The target is the Cu(I)-responsive transcriptional regulator, possibly a single domain of it.

Target sequence: MNIGQAAKRSGISAKMIRYYEDIGLLPAAKRSDAGYRVYTDADIKTLSFIQHARELGFSSEQMKELLGLWLNSSRQSSEVKQLAEKHIQFLQQKIADMQHMLVILQQSVEQCAGNEQSDCQILKQIEQGVVPEQH

Starting nanobody, numbered sequentially rather than by an antibody scheme: QVQLQESGGGSVQAGGSLRLSCVASGSTLNRINTDWYRQAPGKQRELVAGIWISGSTEYGDFVKGRFTISRDNAKNTVYLQMDSLKPEDTAVYYCAAYTVDEYFNLFEYWGHGTQVTVSS

Modelled complex:
Amino acid sequence: MNIGQAAKRSGISAKMIRYYEDIGLLPAAKRSDAGYRVYTDADIKTLSFIQHARELGFSSEQMKELLGLWLNSSRQSSEVKQLAEKHIQFLQQKIADMQHMLVILQQSVEQCAGNEQSDCQILKQIEQGVVPEQH
Amino acid sequence: QVQLQESGGGSVQAGGSLRLSCVASGSTLNRINTDWYRQAPGKQRELVAGIWISGSTEYGDFVKGRFTISRDNAKNTVYLQMDSLKPEDTAVYYCAAYTVDEYFNLFEYWGHGTQVTVSS
Repeated sequence: MNIGQAAKRSGISAKMIRYYEDIGLLPAAKRSDAGYRVYTDADIKTLSFIQHARELGFSSEQMKELLGLWLNSSRQSSEVKQLAEKHIQFLQQKIADMQHMLVILQQSVEQCAGNEQSDCQILKQIEQGVVPEQH
Repeated sequence: QVQLQESGGGSVQAGGSLRLSCVASGSTLNRINTDWYRQAPGKQRELVAGIWISGSTEYGDFVKGRFTISRDNAKNTVYLQMDSLKPEDTAVYYCAAYTVDEYFNLFEYWGHGTQVTVSS
């Protein structure tokens, strides 16, 4: 199939498919007799795996490791588990950081009168840039 | 962030040649994909040529070997050599680049375009 068909079937834009090929996440496409790049069903499986891993928030560095394990029939499941556990810890930290930011904003909103006056705790908090400590 | 400036456009008679240049600032061209697009009045913008981070090249079907894309990393410049020009090649030519971050988010950057006019 051509790159447009591969993009439609994978849900990944043609520009991103070219990028994945260029950085080696996807093998270089073979050319047809007419000179067009040809993508296989195996390429679509690889693109789908990349897309699903990206949706889980894996970085490009982590993606190379994850693909290496996925394509290695001699992989140990403990290796995949360790990679996933590290990523879970990273995601848990991000959630905690976002919850902390949420608490700061909620406190500032509760302290803001929400009236026609110019005085506003929300703007003061942003101006000062102070982040309350946890506890 | 990435800024692109095209140059080298102008008027030429059919069968003539032009060389377009795209100078990048804010990033190095050997770490981003760079494309040339063109748009004629009343037509959709179409890919003319692309050069990948690896240096691999791609061309639109209408090019038929007449155009060559190249990159000079020392000058941070991508070129489009246009030979055997036809009146149908008359269009505004745009340089485009795109970066991909560590989470695979794509960011596109476009130049302002340079006019190419090919008279019969």

All structures and binding effects described here are computed predictions, not measurements.

The first candidate combines G50P in the binder's CDR2 with Y98T in CDR3. G50 only grazes target R18, while Y98 rests against target K15. With both mutations, the binder is predicted to bind less readily, and no reliable pose emerges. Proline may strain the backbone, or threonine may be too short to cover the lysine, but the pair cannot separate these effects. Both are dropped.

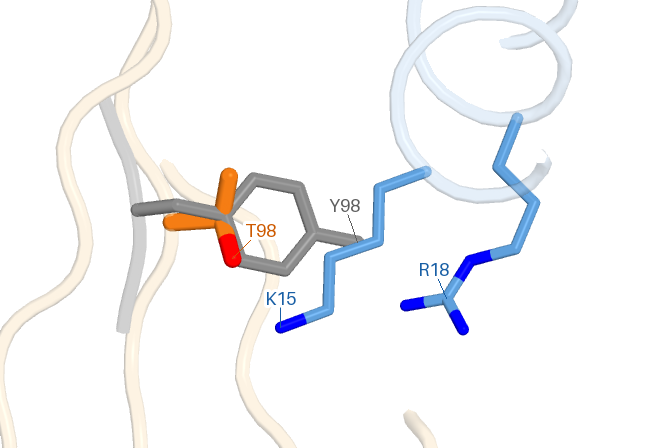
Y98T beside target K15 and R18, with the old side chain gray, the new one orange and target residues blue. Throughout, dashed lines are the polar contacts of just the one model drawn; some don't hold up in repeat predictions, and the text doesn't count them.

The next candidate carries L106R in CDR3, where leucine packs against target K15 and M16. The binder bearing it is expected to stick far worse than the running best, still the starting design. The complex cannot be modelled with confidence. A likely cause is repulsion between arginine and the positively charged K15, and leucine stays.

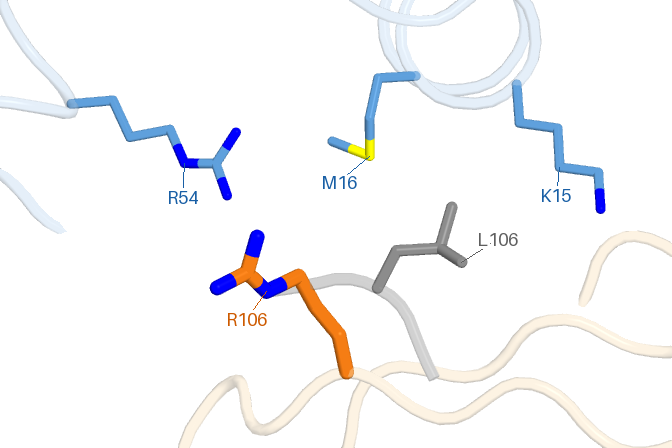
L106R laid onto the earlier design's pose, with target K15, M16 and R54.

S54V and F104A come together. In CDR2, S54 hydrogen-bonds to target D22. In CDR3, F104 nestles among target M16, Y19, Y20, L25, R54, S59, S60 and M63, with a backbone hydrogen bond to R54. The pair greatly hurts predicted binding and leaves no dependable pose. Valine lacks serine's hydroxyl and alanine would leave a largely hydrophobic pocket unfilled, so either could be responsible. Neither is kept.

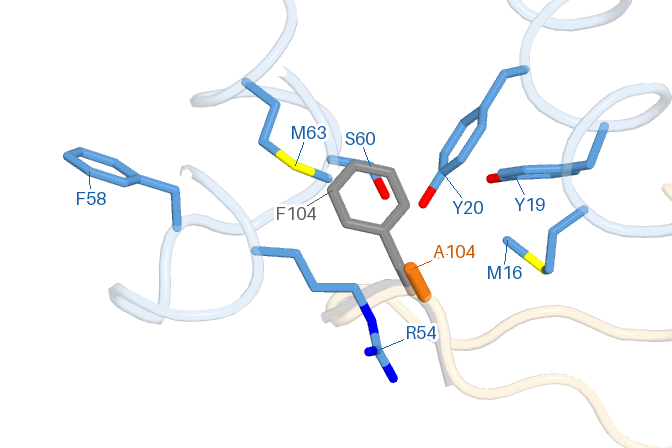
F104A with target M16, Y19, Y20, R54, F58, S60 and M63.

G50A adds a methyl group to the CDR2 glycine at the fringe of target R18. The binder is predicted to bind about as before. Alanine makes no lasting target contact, while binder Y103 gains packing with target F58 and binder F104 loses it with target S59. The methyl appears tolerated but unproductive, and glycine remains.

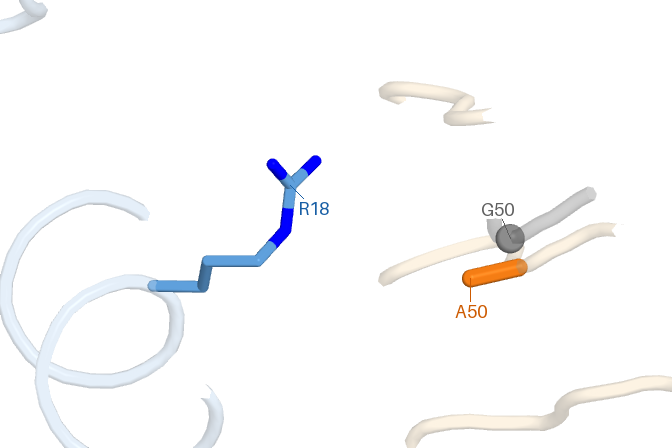
G50A near target R18.

W52F shrinks a CDR2 ring that lies against target R18, D22 and R37. This candidate sticks better than the running best in the prediction. Phenylalanine keeps R18 and D22 but gives up R37. Binder Y37, L47 and Y103 gain packing with target K15, R18 and F58, respectively, while binder I53 and S54 lose their backbone hydrogen bonds to D22, and F104 leaves target S59. The smaller ring may let the binder settle more comfortably against the helix. W52F is carried forward.

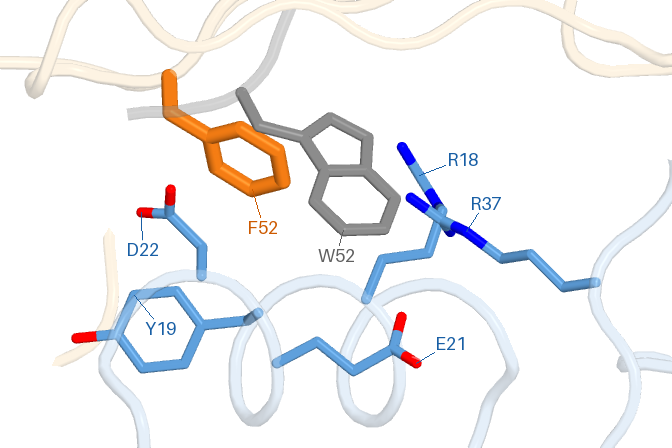
W52F with target R18, Y19, E21, D22 and R37.

N105L replaces a CDR3 asparagine that hydrogen-bonds to target R54 in the running best. The mutation hurts computed binding. Leucine finds no stable partner, and the backbone hydrogen bond from binder Y103 to R54 also disappears. The polar amide probably helps hold this stretch of loop against the arginine, so it is retained.

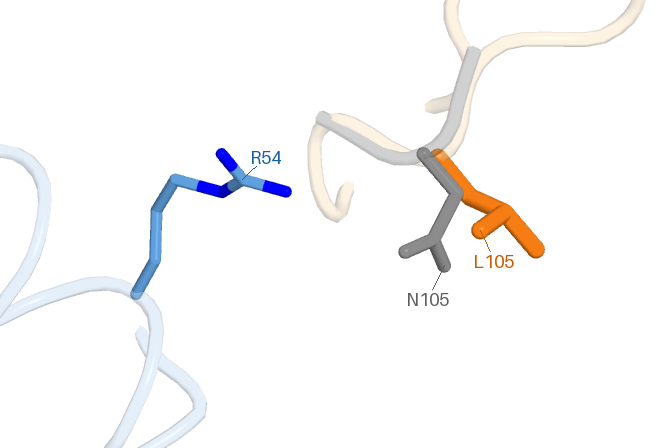
N105L beside target R54.

S54N lengthens the CDR2 side chain that hydrogen-bonds to target D22. The binder is now predicted to bind less readily. Asparagine still makes that bond, so the contacts do not explain the decline. Serine stays.

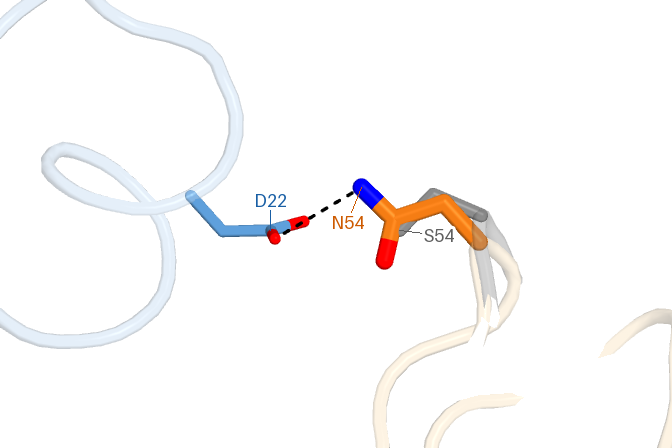
S54N beside target D22.

N105W puts a large aromatic group in place of the CDR3 amide bonded to target R54. The resulting binder is expected to stick worse than the running best and is set aside. Like leucine, tryptophan makes no persistent contact, and binder Y103 again loses its backbone bond to R54. Two different hydrophobic replacements giving the same result suggests that the small polar group matters.

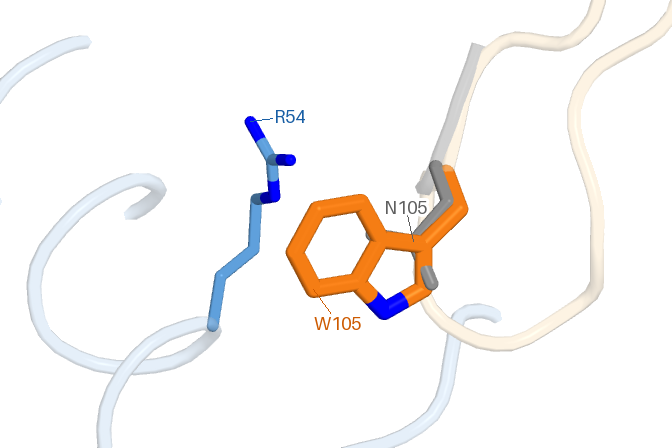
N105W beside target R54.

Y98W enlarges the CDR3 ring resting on target K15. It neither clearly helps nor hurts predicted binding. Tryptophan reaches target Y19 as well as K15, and binder F104 regains target S59. However, binder Y37 leaves K15, and binder Y103 and N105 lose their hydrogen bonds to target R54. The gains and losses seem to cancel, and tyrosine is kept.

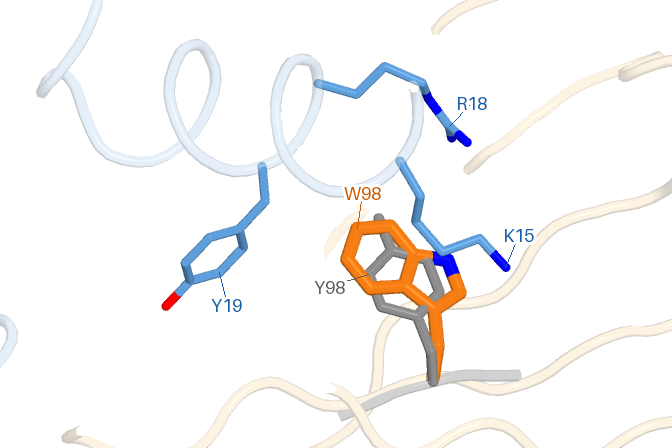
Y98W with target K15, R18 and Y19.

E102N removes a charge from a CDR3 residue whose backbone hydrogen-bonds to the backbone of target S60. In the model, the binder binds much as before. Asparagine preserves the bond, as is reasonable for a contact between main-chain atoms. The charge appears dispensable, but with nothing gained, glutamate remains.

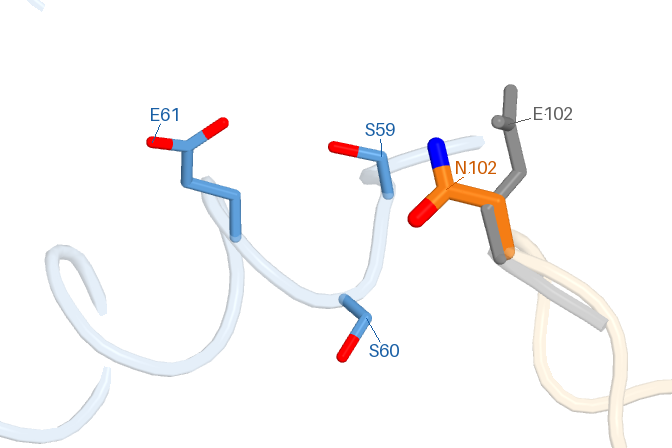
E102N with target S59, S60 and E61.

E108Y replaces a CDR3 glutamate that forms a salt bridge with target K15. This candidate is predicted to stick about as well as the running best. Tyrosine merely brushes K15, and binder E58 forms a bridge to that lysine instead. Binder D35 loses its bridge to target R18, and binder Y37 and L47 lose their packing. The substitute bridge may cushion these losses. The mutation is not adopted.

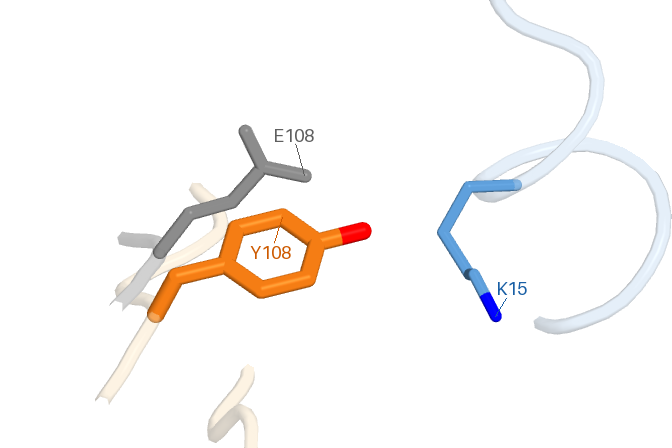
E108Y beside target K15.

F52H alters the CDR2 ring that packs against target R18 and D22. The change hurts computed binding. Histidine touches D22 but loses R18, perhaps because its smaller, more polar ring covers the arginine poorly. Of the three rings tried here, phenylalanine seems best matched in size and character, and it stays.

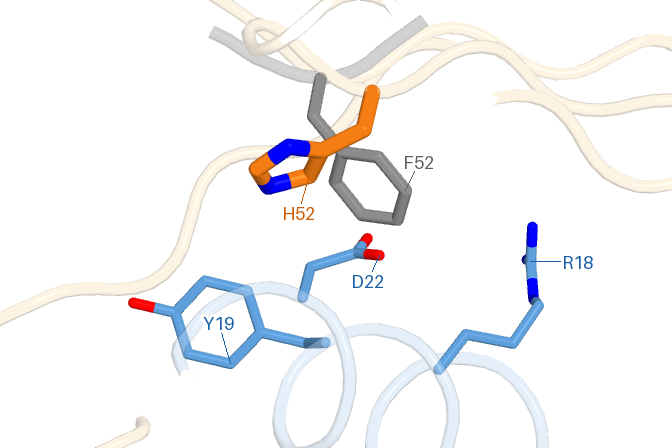
F52H with target R18, Y19 and D22.

V100G strips the side chain from a CDR3 residue lying against target M16 and Y19. The binder is predicted to bind far less readily, with no trustworthy pose. Glycine removes hydrophobic packing and makes the loop more flexible, and both may contribute. Valine is retained.

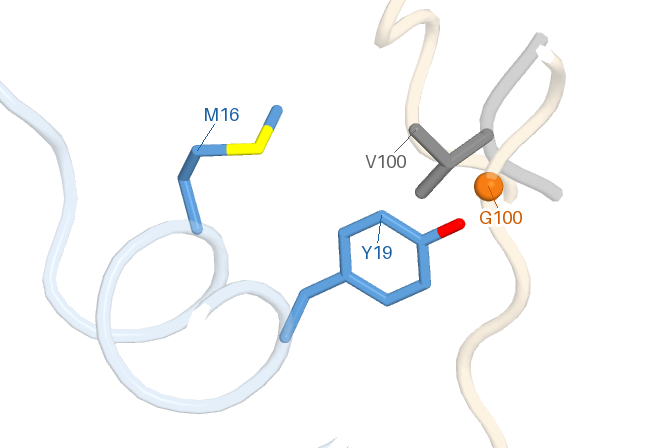
V100G with target M16 and Y19.

I53A and F104L form the next candidate. In CDR2, I53 no longer has a consistent target contact. In CDR3, F104 packs against target M16, Y19, Y20, L25, R54, S60 and M63. The binder bearing both mutations is expected to stick better than the running best. A53 also makes no steady contact. L104 gives up M16 and Y19 but keeps the other partners and the backbone bond to R54. Binder N33 now meets Y19, and binder E102 adds a hydrogen bond to S60. Leucine may fill the pocket with less crowding, though neither mutation can be credited alone. Both are carried forward.

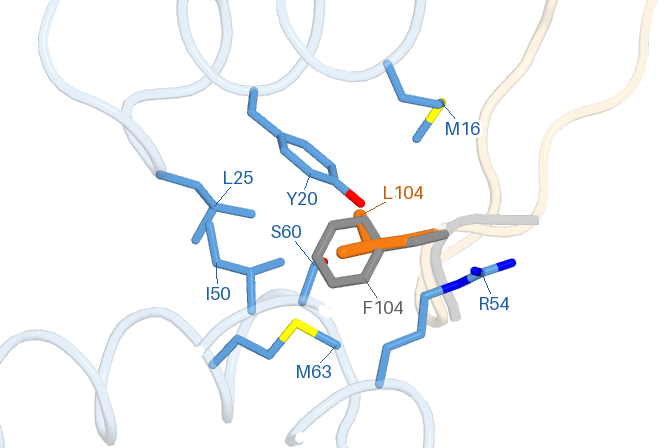
F104L with target M16, Y20, L25, I50, R54, S60 and M63.

L106D introduces an acid where the CDR3 leucine touches target K15 and M16. It helps predicted binding. Aspartate forms a salt bridge with K15 while still packing against M16. Together with the opposite result for arginine, this suggests that the position responds to the lysine's charge. L106D joins the running best.

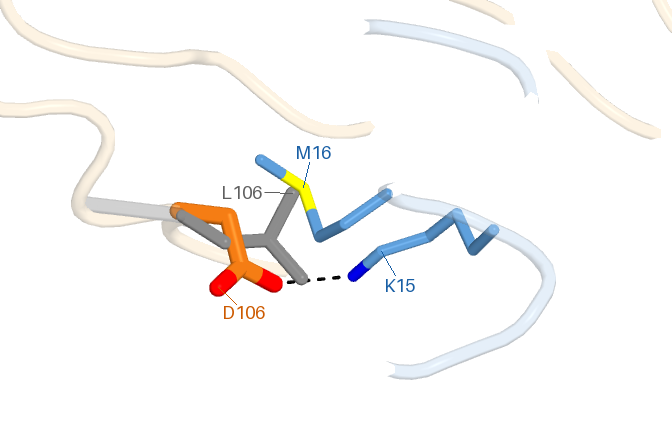
L106D with target K15 and M16.

E102Y places an aromatic ring on the CDR3 residue that now makes two hydrogen bonds involving backbone atoms with target S60. The binder is predicted to bind far less readily, and no convincing pose is found. Because asparagine was tolerated earlier, the bulk of the ring is a likelier cause than the lost charge. Glutamate stays.

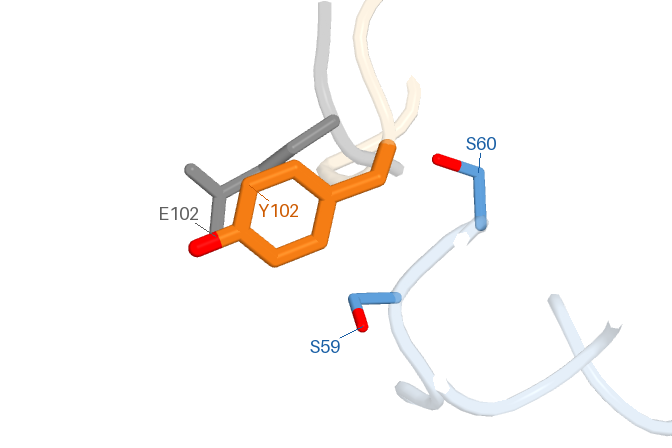
E102Y laid onto the earlier design's pose, with target S59 and S60.

The best design overall carries W52F, I53A, F104L and L106D. It is predicted to bind far better than the starting nanobody, with moderate confidence in the modelled interface.

Final sequence: QVQLQESGGGSVQAGGSLRLSCVASGSTLNRINTDWYRQAPGKQRELVAGIFASGSTEYGDFVKGRFTISRDNAKNTVYLQMDSLKPEDTAVYYCAAYTVDEYLNDFEYWGHGTQVTVSS

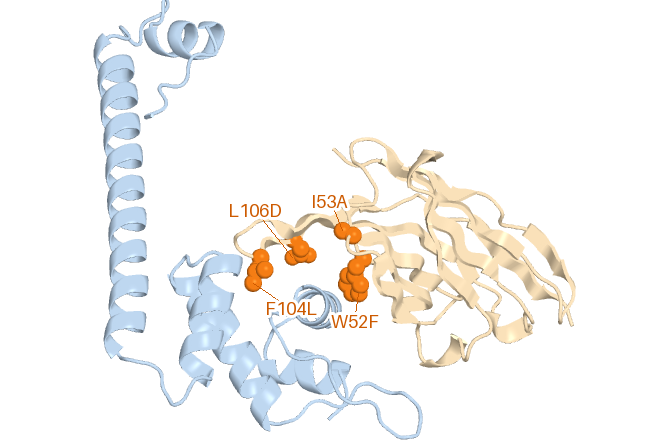
The final complex, with the target pale blue, the binder pale orange and side chains that differ from the start as orange spheres.

Against this target, the predictions favor hydrophobic side chains of moderate size in CDR3: valine at binder position 100 against target M16 and Y19, and leucine at 104 among target Y20, L25, R54 and M63, although leucine was tried only alongside I53A. Around them, a modest polar residue at binder position 102 suits the backbone pairing with target S60, and asparagine at 105 helps secure target R54. Target K15 is best met by an acid at binder position 106, with an aromatic ring at 98 and a replaceable glutamate at 108. In CDR2, the models prefer phenylalanine at 52 against target R18 and serine at 54 beside target D22, while binder E58 bridges target R18 and R37. They disfavor a positive charge at 106, glycine at 100, a bulky ring at 102, hydrophobic replacements at 105, histidine at 52 and asparagine at 54.